Student: What surface does this minibinder cover on its target, an EF-hand domain-containing protein from Aphanomyces?

Target: MADQDGQVDMAKAQSTMDETWSAIDKSNQGYLGHDEAKLFIETTLHELGIPGDLTEESLTTILEELDNDGSGHFSKSQMIDFFSNFMCFFTDL

Starting binder: SRRRRIMKKIEILKQKRREAMEEIKSLKRELRRVEREEGEDSERARKIRTNIASYYFYLELINMKIEIEEAKLN

Predicted starting complex, target first:
């Protein structure tokens, strides 16, 4: 059972990611390509107020790690898991 | 002093970087075991790779923060 403070933080982050996803995946395909995934990451960081400008090289490396099957397709659940893990690490900074 | 605060912040960031790098090593060991036992395309293996990617992203931001703080000393 998640505590109420944890659910509140997740709800804010989740709402931001849902809005960003809907704005980018306009065709409602359920996945993003490489360029769209980069935009999702950059936009989500900006909206959440997380500082730092990532280089194109860093973004590409990160997406290559996520792209397990080499398809270049990134699902909504995968991107949300990625950010949820990251948000847990980042709050310790 | 301002310089002392900056140096302490850098030390904290470097410690967090070391801890993240150790966790990545641990996750890579677990990933190799899971891939061998459950297959490279298993859901568990995919989740571990996602977690590793999240840690690499975290490391990039830590490195940028360290560079910013170090620049304040020069």
């Amino acid at each position: 059972m998640a505590d109420q403070d944890g659910q509140v933080d997740m709800a804010k982050a989740q709402s931001t990611m849902d809005e960003t996803w809907s704005a980018i995946d306009k065709s409602n395909q359920g996945y993003l390509g490489h360029d769209e995934a980069k935009l999702f990451i950059e936009t989500t960081l900006h909206e959440l107020g997380i500082p730092g400008d990532l280089t194109e090289e860093s973004l590409t490396t990160i997406l290559e790690e996520l792209d397990n099957d080499g398809s270049g397709h990134f699902s909504k659940s995968q991107m949300i898991d990625f950010f949820s893990n990251f948000m847990c690490f980042f709050t310790d900074l | 002093s301002r310089r002392r605060r900056i140096m302490k912040k850098i030390e904290i960031l470097k410690q967090k970087r070391r801890e993240a790098m150790e966790e990545i090593k641990s996750l890579k060991r677990e990933l190799r075991r899971v891939e061998r036992e459950e297959g490279e395309d298993s859901e568990r293996a995919r989740k571990i790779r996602t977690n590793i990617a999240s840690y690499y992203f975290y490391l990039e931001l830590i490195n940028m923060k360290i560079e910013i703080e170090e620049a304040k000393l020069n």

Tutor: A largely helical patch, rich in phenylalanine and leucine and bordered by acidic residues, with the binder's second helix lying across it. All structures and outcomes here are computed predictions, untested by experiment.

Student: The first trial makes D41N, at a binder loop aspartate with no lasting target contact. Would that mature affinity?

Tutor: No, predicted affinity stays about flat. Asn41 only grazes target Asp69, probably too peripheral a contact to matter. The starting design remains the current lead.

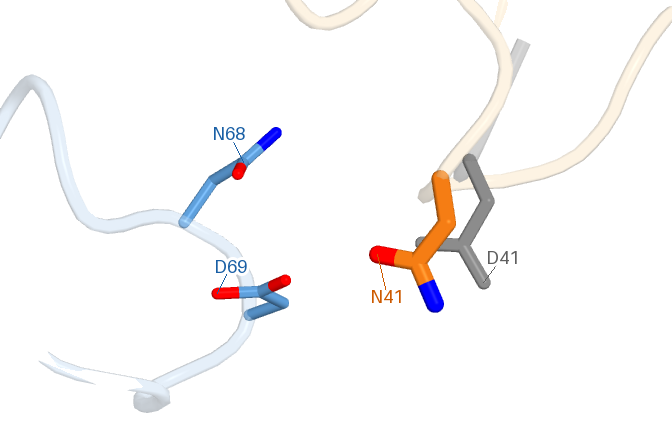
D41N near target Asn68 and Asp69, with the old side chain gray, the new one orange and target residues blue. Dashes in these pictures mark polar contacts in a single prediction; the text goes by what most predictions agree on, which may be fewer bonds.

Student: Binder Tyr58 rests against target Phe89 and Leu93. What does Y58E do to complex formation?

Tutor: Complex formation is predicted to be disfavored. No reliable pose emerges, but the likely cost is replacing an aromatic ring with a charge beside hydrophobic side chains.

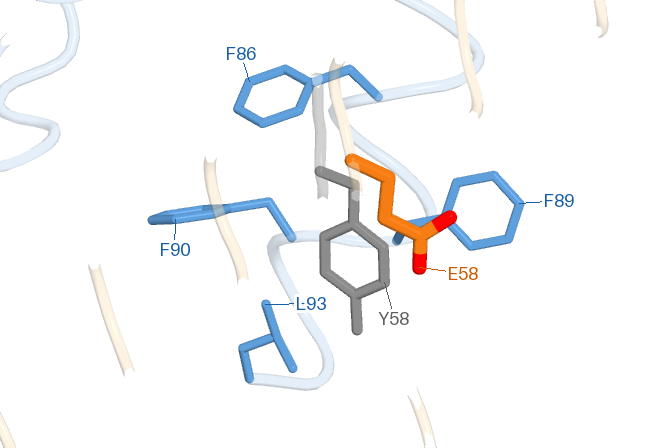
Y58E with target Phe86, Phe89, Phe90 and Leu93.

Student: A53N changes an alanine that sits against target Leu66 and Phe82. Beneficial, detrimental or neutral?

Tutor: Detrimental, by prediction. The binder's placement becomes uncertain; asparagine may be too large and polar for this close hydrophobic contact.

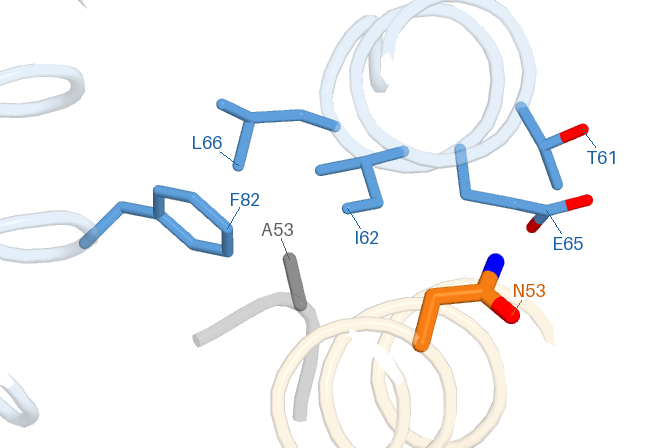
A53N among target Ile62, Glu65, Leu66 and Phe82.

Student: Binder Tyr55 leans on target Phe89. True or false: Y55R would favor binding.

Tutor: False; predicted binding is about the same. Arg55 still meets Phe89, perhaps substituting its flat guanidinium group for the ring, though binder Lys16 loses its hydrogen bond to the backbone of target Asp92.

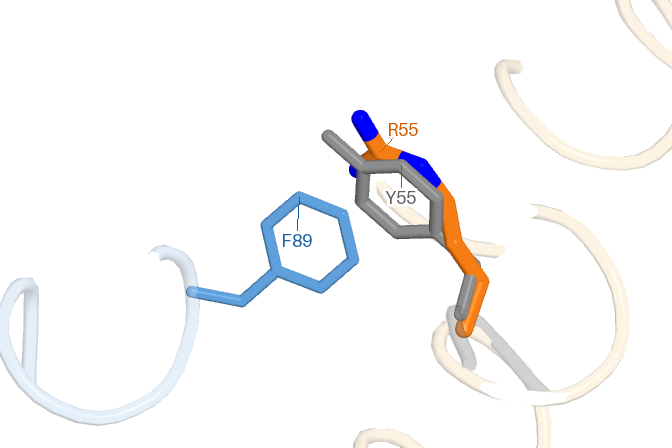
Y55R beside target Phe89.

Student: Binder Ser54 hydrogen-bonds to the backbone of target Phe82 and nestles among that residue, Asn85, Phe86 and Phe89. Is S54W affinity-maturing?

Tutor: No, it erodes predicted affinity, leaving no trustworthy pose. Tryptophan removes the hydroxyl and probably overfills the space where the helices meet.

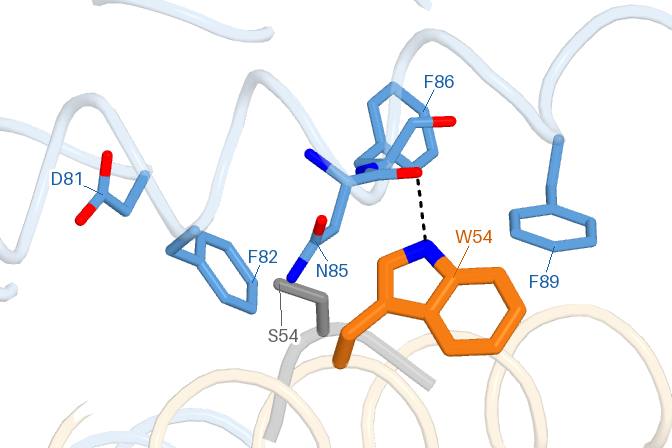
S54W among target Phe82, Asn85, Phe86 and Phe89.

Student: Y55K and K65L come together, changing the tyrosine on target Phe89 and a lysine against target Phe90 and Leu93. How does complex formation fare?

Tutor: It is predicted to be disfavored. With no dependable structure and both edits made at once, this trial cannot assign the blame.

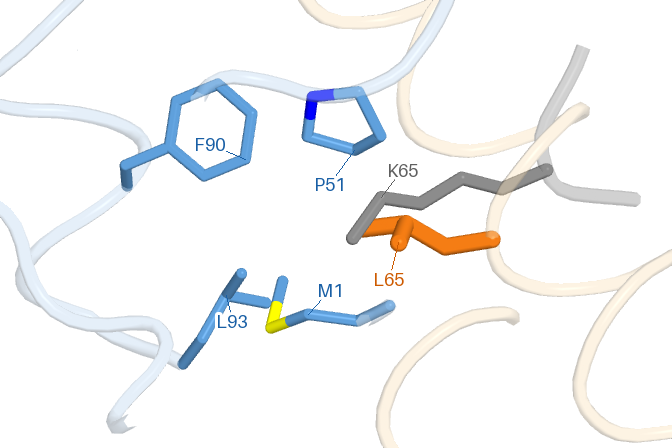
K65L with target Pro51, Phe90 and Leu93.

Student: Now K65L changes that same lysine alongside L61I, whose leucine contacts target Phe86 and Phe90. Which label fits?

Tutor: Beneficial, by a large predicted margin, and both edits enter the current lead. Ile61 keeps those phenylalanines and also reaches target Leu45, while Leu65 brushes target Pro51, Phe90 and Leu93. A better hydrophobic fit is plausible, though neither edit earns the credit alone.

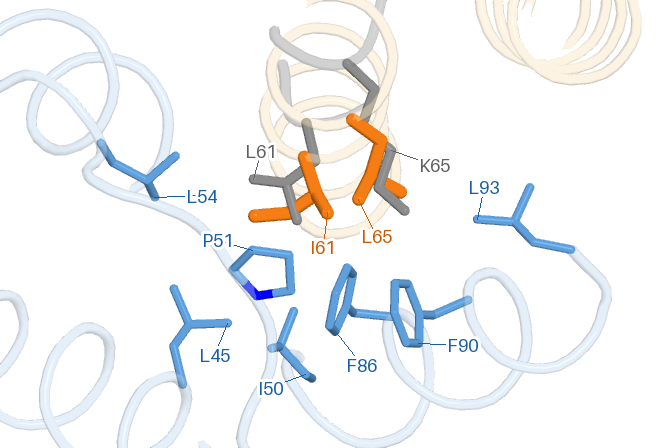
L61I and K65L with target Leu45, Pro51, Phe86, Phe90 and Leu93.

Student: Binder Phe57 sits among target Ile41, Leu45, Leu54, Ile62, Phe82, Phe83 and Phe86, and binder Glu60 hydrogen-bonds to target Ser58. True or false: F57V with E60D would favor binding.

Tutor: False; the pair is predicted to disfavor it strongly, and the binder cannot be placed with confidence. Both side chains shorten, so valine may leave the pocket underfilled and aspartate may fall short of the serine.

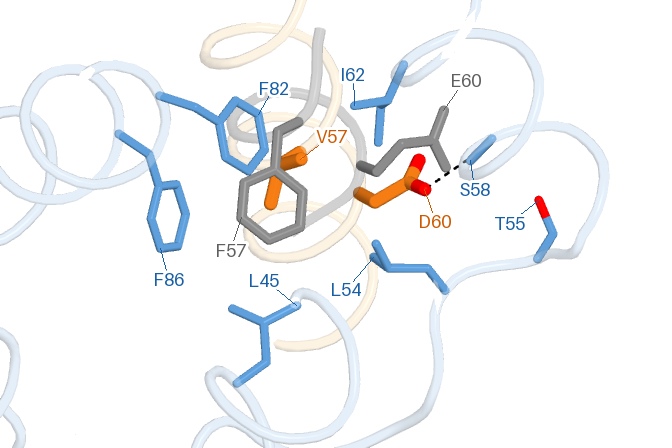
F57V and E60D with target Leu45, Leu54, Ser58, Ile62, Phe82 and Phe86.

Student: Y55F and L65V alter the tyrosine on target Phe89 and the leucine skimming target Pro51, Phe90 and Leu93. Do they mature affinity?

Tutor: No, predicted affinity falls sharply, with no reliable pose to inspect. Both edits look conservative, yet the missing hydroxyl, valine's shorter reach or its lower helix propensity could each contribute.

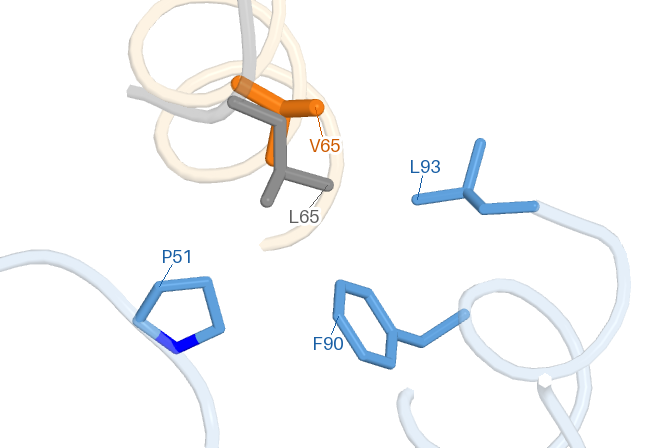
L65V near target Pro51, Phe90 and Leu93.

Student: What does Y55K alone, replacing the ring against target Phe89, do to complex formation?

Tutor: It is predicted to be strongly disfavored. Lys55 still lies against Phe89, so the contacts don't explain the loss. Nor is positive charge an obvious answer, since arginine is tolerated here in the starting design.

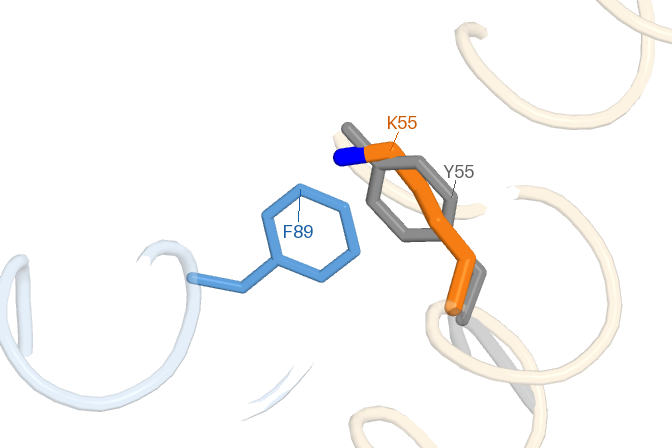
Y55K beside target Phe89.

Student: In the current lead, Lys47 forms a salt bridge with target Asp81. Is K47E beneficial, detrimental or neutral?

Tutor: Beneficial in the prediction, so it joins the current lead. The bridge disappears and Glu47 finds no stable partner, which leaves the gain unexplained by contacts. An effect within the binder's own helix is possible.

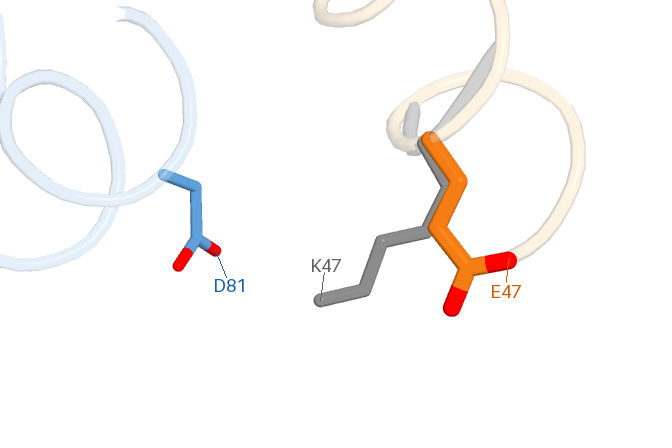
K47E near target Asp81.

Student: Binder Asn51 grazes target Asn85 and Phe89, while binder Glu60 touches target Leu54 and hydrogen-bonds to Ser58. True or false: N51E with E60G would favor binding.

Tutor: False; binding is expected to weaken. Glu51 has no persistent contact, and Gly60 only just reaches target Phe86. Losing the hydrogen bond and putting flexible glycine in a helix are plausible costs, though N51E may share the blame.

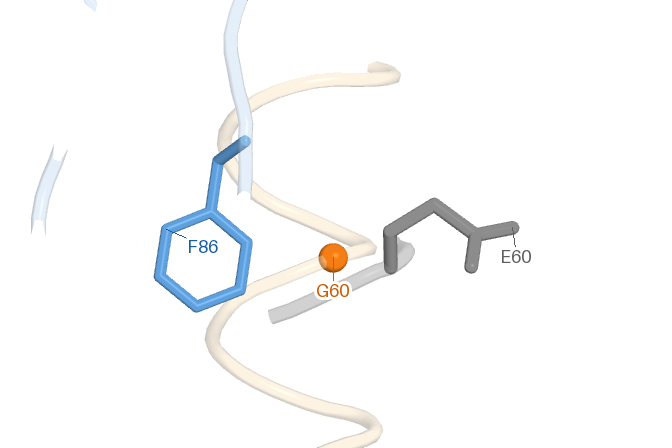
E60G near target Phe86, with the old binder laid onto the new pose.

Student: Y55K returns, now with Glu47 in the binder and the tyrosine still on target Phe89. Does it mature affinity here?

Tutor: No, it again erodes predicted affinity severely. Lys55 retains the Phe89 contact, so the cause remains unclear. Touching the same neighbor evidently doesn't make side chains equivalent.

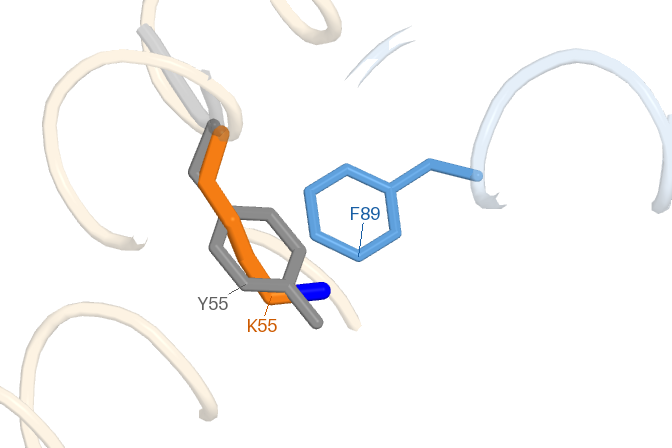
Y55K next to target Phe89.

Student: Binder Met64 lies against Gly52 and Asp53 in a target loop. How would M64I affect complex formation?

Tutor: Complex formation is predicted to be favored, and the current lead takes on the edit. Ile64 keeps both neighbors and adds target Pro51. Its branched, less flexible side chain may fit this loop more snugly.

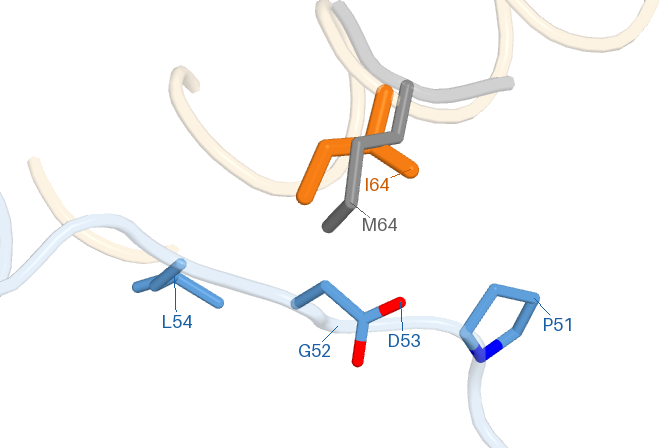
M64I with target Pro51, Gly52, Asp53 and Leu54.

Student: Binder Arg46 touches target Asn68, and binder Ala53 meets target Glu65, Leu66 and Phe82. Which label suits R46Q with A53Y?

Tutor: Detrimental, with a large predicted loss and no convincing pose. Tyrosine probably crowds the alanine's site, which would agree with A53N, but the effect of R46Q isn't separated out.

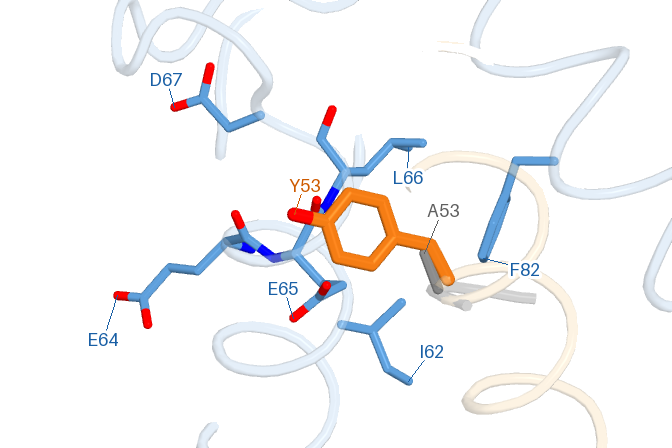
A53Y near target Glu65, Leu66 and Phe82, with the variant laid onto the earlier design's pose.

Student: Binder Arg49 hydrogen-bonds to target Asn68, and binder Thr50 rests on target Leu66, Asp81 and Phe82. True or false: R49T with T50R would favor binding.

Tutor: False; predicted binding is far worse, and the binder shifts. Thr49 brushes target Glu65, while Arg50 lies against that glutamate and takes over the hydrogen bond to Asn68. Binder Ala53 loses target Leu66, and binder Lys16 gains target Phe89 and Phe90. Arginine may not fit where threonine sat, though either edit could drive the shift.

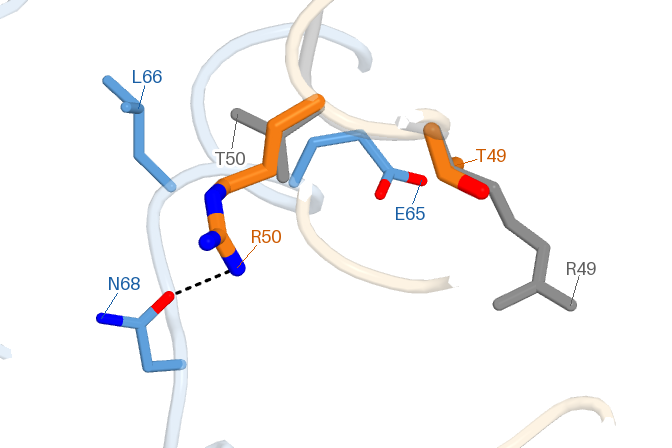
R49T and T50R with target Glu65, Leu66 and Asn68, the old binder laid onto the new pose.

Student: Which design comes out best overall?

Tutor: The one carrying K47E, L61I, M64I and K65L. It is predicted to bind far better than the start, with a confidently modelled interface.

Final binder: SRRRRIMKKIEILKQKRREAMEEIKSLKRELRRVEREEGEDSERAREIRTNIASYYFYLEIINILIEIEEAKLN

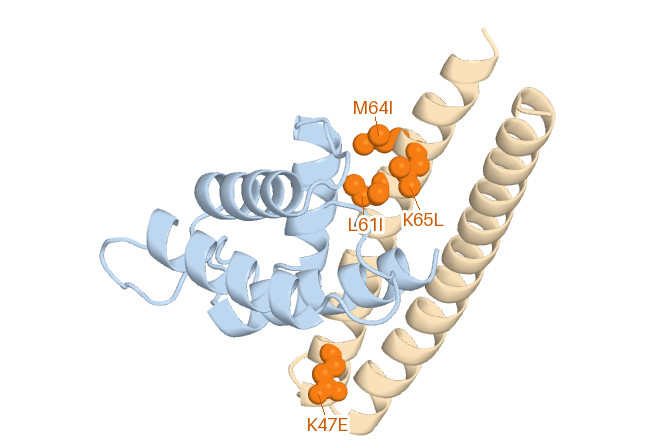
The final complex, with the target pale blue, the binder pale orange and side chains that differ from the start as orange spheres.

Student: So what does this target want from a binder?

Tutor: The predictions favor a helix with a hydrophobic face: binder Phe57 in the pocket that includes target Leu45, Phe82 and Phe86, and binder Tyr58 and Tyr55 by target Phe89. Further along, they favor branched aliphatic side chains, with binder Ile61 reaching target Leu45, and binder Ile64 and Leu65 against target Pro51.

Where the helices come close, they favor keeping the binder's small Thr50, Ala53 and Ser54. Binder Arg49 and Glu60 add hydrogen bonds at the edges, while position 47 does better with glutamate than with a salt-bridging lysine. The evidence for binder positions 49, 50, 57, 60, 61 and 65 comes only from contacts and paired edits.

The predictions argue against extra bulk at binder positions 53 and 54, glutamate at 58 and lysine at 55, and, less certainly, against shortening the side chains at 57, 60 or 65.